User: The target is a ferrous iron transporter FeoA-like domain-containing protein from Acidobacteriota, possibly a single domain of it. Its site spans strands and adjoining loops, and the binder is a nanobody.

Target: MADSSTPVRLSQLRAGARARVHAADLAPEDTALLRAIGLTDRCVVRVCKAGEPCIVQVRATRIGLSGLVAGGIFVIPESLG

Starting nanobody: QVKLEESGGGLVQAGGSLRLSCAASGSLSSIETVGWFRQAPGKEREFVADDLISDDSMYYADSVKGRFTIYRDNYKNTVYLQMNSLKPEDTAVYYCNADDLSEDLAYWGQGTQVTVSS

Structure prediction before any mutation:
């Protein structure tokens, strides 16, 4: 469930964090590529490795993102529970 | 519904080894990732290691890389954490985690205490 938390950049999260994609501020070709591989609005991602590259899980797949790209993806963090 | 039960924790001297076990039961077919987190007193729960079930790709926290190994026994539905070269800073409650990221569901065990004496 998305909550009232303020969006943060995906690049700011630590390994193991889960977050829901809120928005992207990227070049159109980067946005289109991410959508094609499943990183879409409202999907939940899990950070596998923070830093450069940022490794995230989308569904059953892990994707490497540059720090610049990860910094252009805004997410709402979820609690660990 | 998924249930996770950790075991194998205890008191060990620095430099020693322990193996943690996490037995999983319930509706496991939708689980995408299994892993381990830990929480030391007064600190936030932190990531230790995980295993993406679809391709067995594994990631480790920098503080444990080379010392800890995650692996699974699919017949027993059990996830293990082999912890070698233990240090006092590894002292924490260790929690097993199973993620159904597609449905935004996370499951946790109750934790097992690991205490490493100097």
């Amino acid at each position: 469930m998305a909550d009232s938390s303020t969006p943060v950049r995906l690049s700011q999260l630590r390994a193991g964090a889960r977050a829901r994609v809120h928005a992207a501020d990227l070049a159109p070709e980067d946005t289109a590529l991410l959508r094609a591989i499943g990183l879409t609005d409202r999907c939940v991602v899990r950070v596998c490795k923070a830093g450069e590259p940022c490794i995230v899980q989308v569904r059953a797949t892990r994707i490497g993102l540059s720090g610049l790209v990860a910094g252009g993806i805004f997410v709402i963090p979820e609690s660990l529970g | 519904q998924v249930k996770l039960e950790e075991s194998g924790g205890g008191l060990v001297q620095a430099g020693g080894s322990l193996r943690l076990s996490c037995a999983a039961s319930g509706s496991l077919s939708s689980i995408e990732t299994v892993g381990w987190f830990r929480q030391a007193p007064g600190k936030e729960r932190e990531f230790v290691a995980d295993d993406l079930i679809s391709d067995d790709s594994m990631y480790y926290a920098d503080s444990v890389k080379g010392r800890f190994t995650i692996y699974r026994d699919n017949y027993k539905n059990t996830v293990y954490l082999q912890m070698n070269s233990l240090k006092p800073e590894d002292t924490a409650v260790y929690y097993c985690n199973a993620d159904d990221l597609s449905e935004d569901l996370a499951y946790w065990g109750q934790g097992t205490q690991v205490t490493v004496s100097s």

How do they meet?

Model: The nanobody's CDR loops face target residues including Arg18, Arg20, Val44, Arg46, Gln57 and Arg62, while its framework meets the target's Arg14, Ala15, Gly16 and Leu80. Numbering is sequential along each chain, not by an antibody scheme. All structures and binding effects here are computed, not measured. Each round is compared with the template, the best design so far.

User: What does D99Q in CDR3 do?

Model: It is predicted to destabilize the complex greatly. The binder's Asp99 forms salt bridges with target Arg18 and Arg46, whereas the glutamine variant cannot be placed reliably. Losing the negative charge is the likely cause.

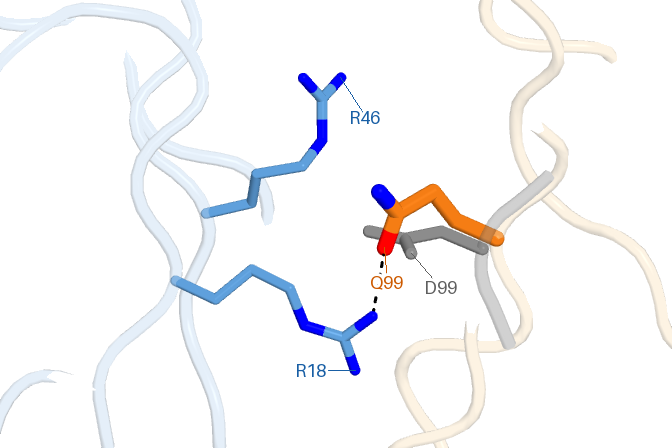
D99Q beside target Arg18 and Arg46, with the old side chain gray, the new one orange and target residues blue. Here and below, any dashes link polar atoms that lie close in one sampled model; the description keeps to bonds found in a majority of the models.

User: And D51I in CDR2?

Model: It ranks worse. Either side chain only grazes target Arg62, so the effect may be indirect. The binder's Tyr59 loses contact with target Ile55 and Arg62, although its Phe37 gains contact with target Arg46.

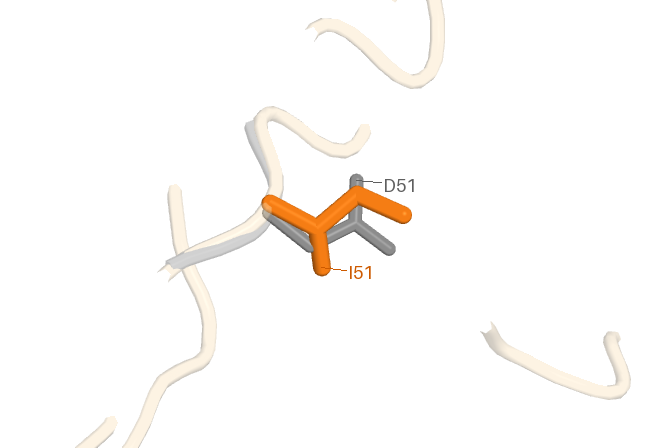
D51I, with no target residue near enough to draw.

User: What about D51L?

Model: The predicted effect is negative. Leucine also hardly reaches target Arg62. Elsewhere, binder Thr33 switches its hydrogen bond from target Gln57 to Arg46, and binder Ser54 loses its bond to the target's Ala60 backbone.

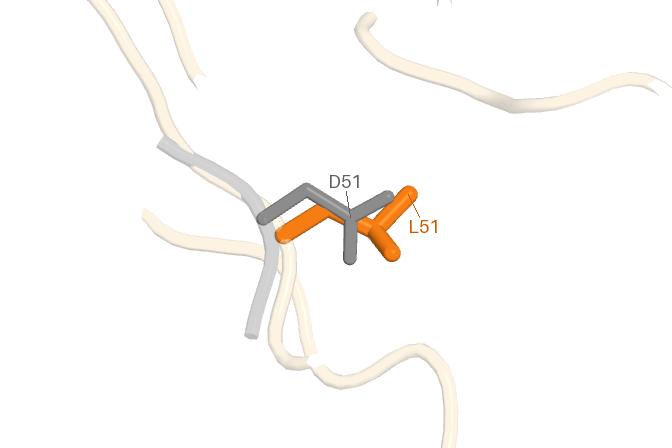
D51L, with no target residue within drawing range.

User: How does D104Y in CDR3 fare?

Model: It scores about level with the template and is not kept. Aspartate pairs with target Arg18 and Arg20 but sits near the like-charged Glu78. Tyrosine lies against target Arg18, Ala19, Val44 and Glu78, and its backbone hydrogen-bonds to Arg18. New contacts and less repulsion may offset the lost salt bridges.

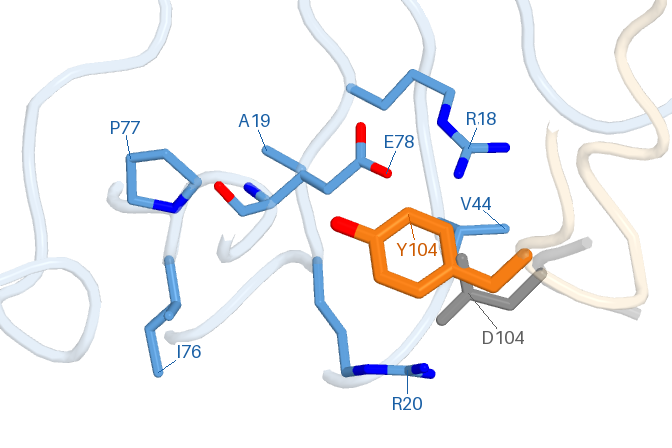
D104Y among target Arg18, Ala19, Arg20, Val44 and Glu78.

User: And E32D, L52H and D104Y together?

Model: They are predicted to impair binding. In CDR1, the shorter Asp32 only brushes target Arg59, where glutamate rests against it. The binder's His52 hydrogen-bonds to target Gln57, and its Tyr104 again trades salt bridges for packing. Target Arg62 changes its salt-bridge partner from binder Asp50 to Asp55. No single replacement can be blamed.

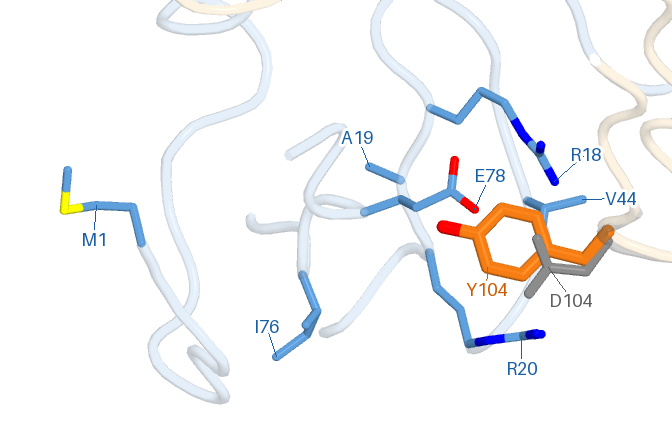
D104Y with target Arg18, Ala19, Arg20 and Val44 nearby.

User: What happens with L101F in CDR3?

Model: It scores below the template. Phenylalanine keeps leucine's contacts with target Val44, Val45, Arg46 and Gln57 and adds Arg59, but binder Asp50 loses its salt bridge to target Arg46. The larger ring may disturb that neighboring pair.

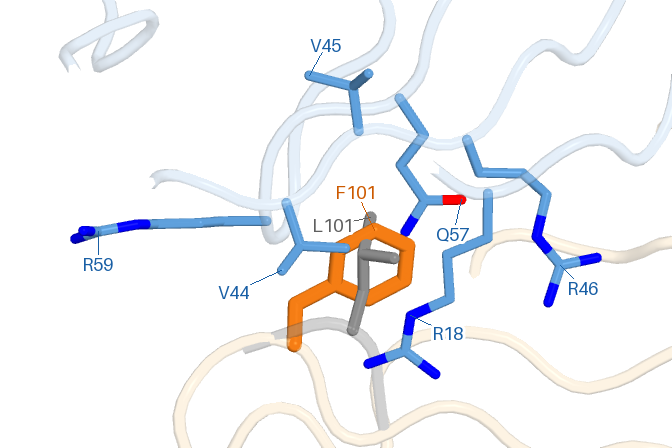
L101F against target Val44, Val45, Arg46, Gln57 and Arg59.

User: And L52A in CDR2?

Model: This is predicted to improve binding, and it becomes the template. Leucine touches target Gln57, Ala60, Thr61 and Arg62, while alanine retains only Arg62. The backbone of binder Glu32 now hydrogen-bonds to target Gln57, and binder Thr33 moves its bond from that glutamine to target Arg62. A smaller side chain plausibly lets CDR1 settle more favorably.

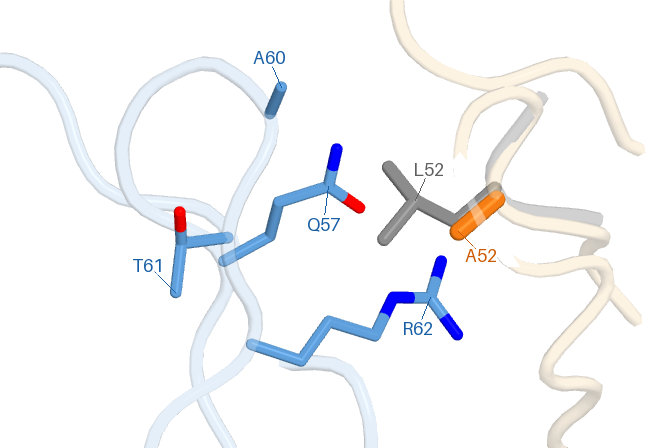
L52A beside target Gln57, Ala60, Thr61 and Arg62.

User: What does Y59M in CDR2 do?

Model: It ranks far worse. Methionine preserves tyrosine's contacts with target Cys48, Lys49 and Ile55 but misses Arg62, and the new CDR1 hydrogen bonds disappear. The aromatic ring may help hold that arginine in place.

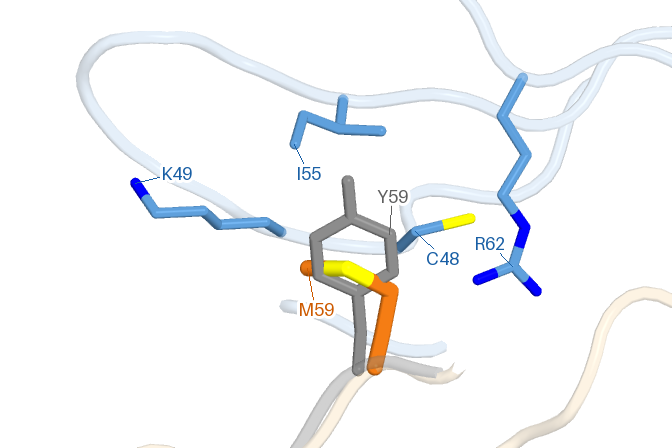
Y59M with target Cys48, Lys49, Ile55 and Arg62.

User: How about D99Y?

Model: The predicted effect is strongly negative, and no dependable binding arrangement emerges. Tyrosine is bulky and neutral, so it presumably cannot stand in for aspartate between target Arg18 and Arg46.

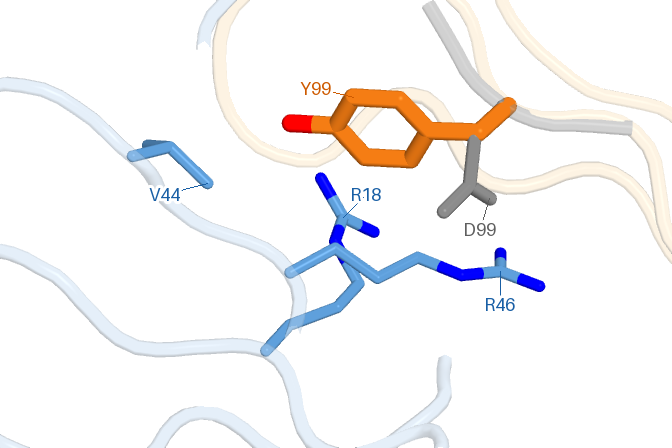
D99Y laid onto the template's pose, near target Arg18, Val44 and Arg46.

User: And A52Y, Y59V and L101S together?

Model: The combination scores far below the template. It adds bulk beside target Arg62 while shrinking the side chains that cover target Ile55 and Arg46. Crowding and lost packing are both possible, but the modelled complex is too uncertain to show either.

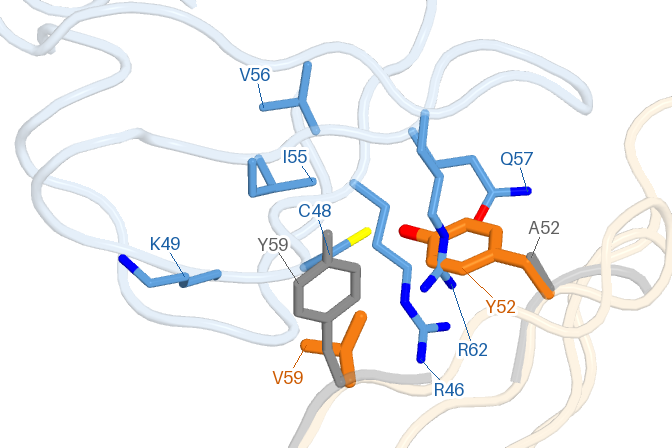
Y59V and A52Y laid onto the template's pose, near target Cys48, Ile55, Gln57 and Arg62.

User: What about D104Q?

Model: It is predicted to impair binding severely. Glutamine stays against target Val44 and hydrogen-bonds to target Arg20 and the Arg42 backbone, but the salt bridges to Arg18 and Arg20 vanish. Since tyrosine is tolerated on the earlier template, charge may not be the whole explanation. Glutamine perhaps lacks the ring's compensating packing.

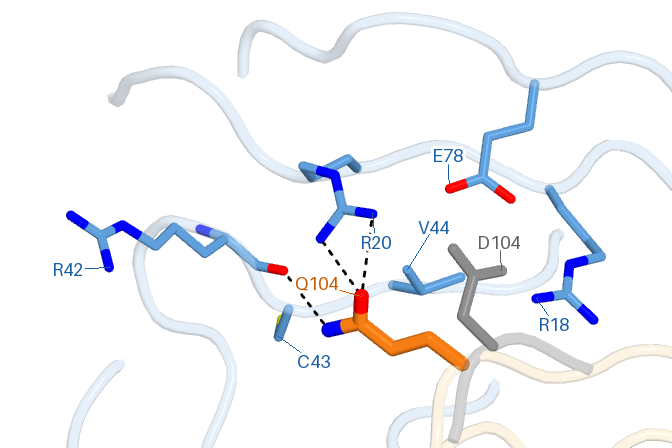
D104Q among target Arg18, Arg20, Arg42 and Val44.

User: And D55G in CDR2?

Model: The predicted effect is neutral, so the template stays. Neither residue makes lasting contact with the target, which probably explains the tolerance.

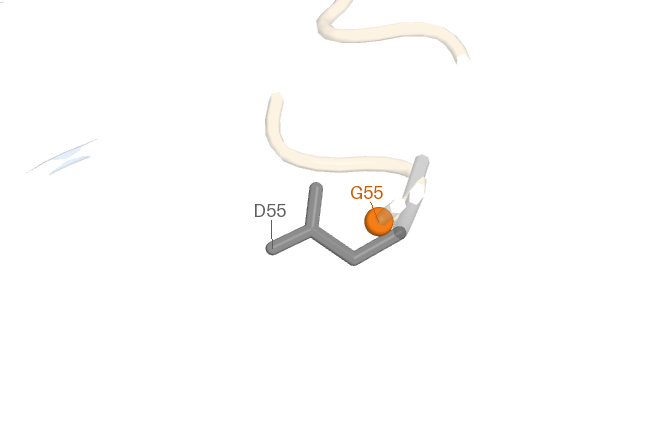
D55G, with no target residue close enough to show.

User: What does D51E do?

Model: It ranks about the same and is not carried forward. Glutamate keeps the charge and, like aspartate, only skims target Arg62.

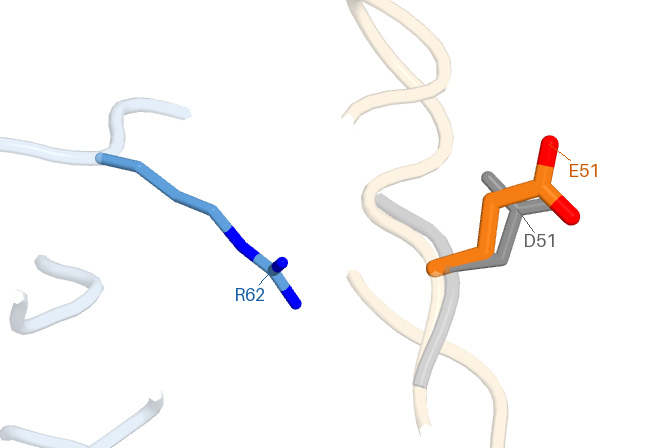
D51E near target Arg62.

User: How do S54P, D99G and S102D fare together?

Model: They are predicted to destabilize the complex greatly, leaving no trustworthy pose. In the template, Ser54 bonds to the target's Ala60 backbone, Ser102 grazes target Arg59, and Asp99 bridges target Arg18 and Arg46. Earlier rounds make losing Asp99 the main suspect, though this round does not isolate it.

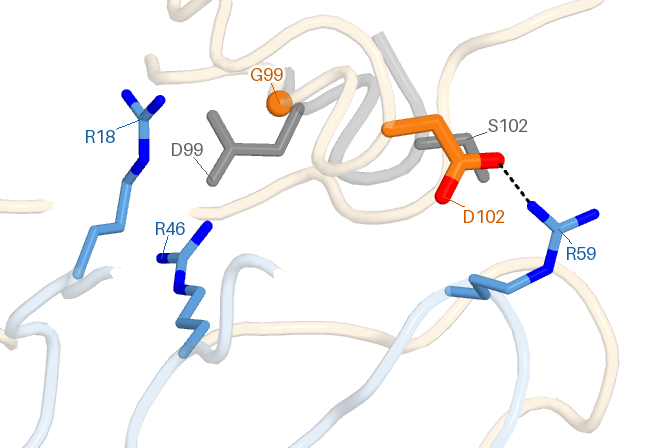
D99G and S102D with target Arg18, Arg46 and Arg59.

User: And D51F, D100S and L105M together?

Model: They are predicted to stabilize the complex, and all three enter the template. Before and after, binder position 51 hardly reaches target Arg62, and CDR3 positions 100 and 105 only brush target Arg18. The binder's Asp99 regains packing against target Arg18, but the contacts explain little, and no replacement can be credited alone.

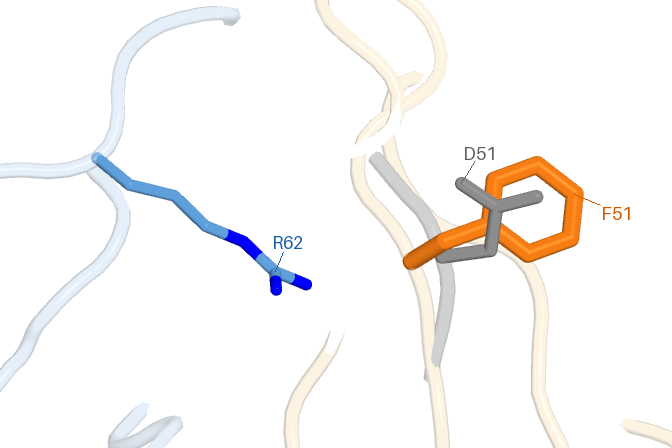
D51F near target Arg62.

User: What does D99Y do on this template?

Model: It ranks far worse, again without a reliable placement. The other changes apparently cannot make up for losing the salt bridges to target Arg18 and Arg46.

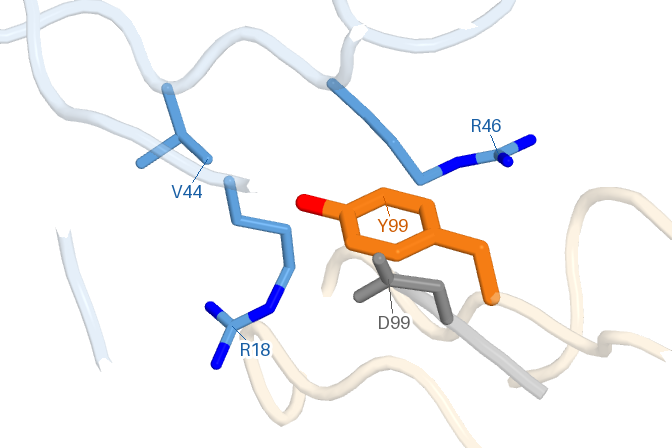
D99Y beside target Arg18, Val44 and Arg46.

User: Which design is best overall?

Model: The one carrying D51F, L52A, D100S and L105M. It ranks better than the start, and its interface is predicted with moderate confidence.

Final nanobody: QVKLEESGGGLVQAGGSLRLSCAASGSLSSIETVGWFRQAPGKEREFVADFAISDDSMYYADSVKGRFTIYRDNYKNTVYLQMNSLKPEDTAVYYCNADSLSEDMAYWGQGTQVTVSS

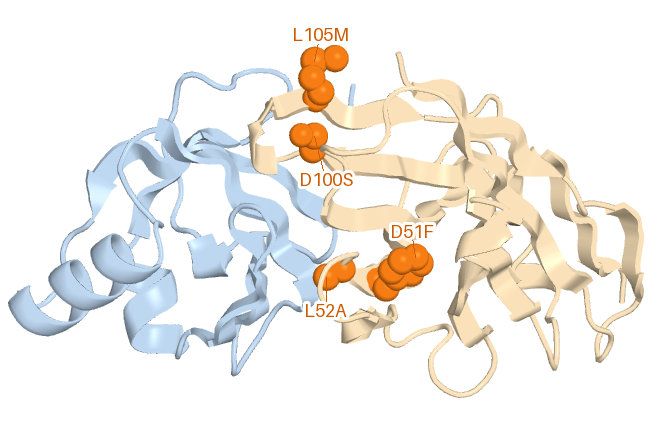
The whole final complex, with the target pale blue, the binder pale orange and side chains that differ from the start as orange spheres.

User: What does this target want from a binder?

Model: The predictions favor acidic side chains placed against its arginines. The clearest case is binder Asp99, between target Arg18 and Arg46, since every variant lacking it ranks far worse. Binder Asp104 pairs with target Arg18 and Arg20, and tyrosine is tolerated there while glutamine is not. Binder Asp50 bridges target Arg46 and Arg62, though it is never varied, and neither are the framework contacts.

Around these charges, the predictions favor a binder with aromatic Tyr59 across target Cys48, Lys49, Ile55 and Arg62, a small alanine at 52, and leucine over phenylalanine at 101. Position 51 has no simple rule: isoleucine and leucine rank worse, glutamate is neutral, and phenylalanine appears only within a favorable combination. The changes to avoid are removing the charge at 99, swapping the ring at 59 for methionine, and adding bulk that disturbs neighboring salt bridges.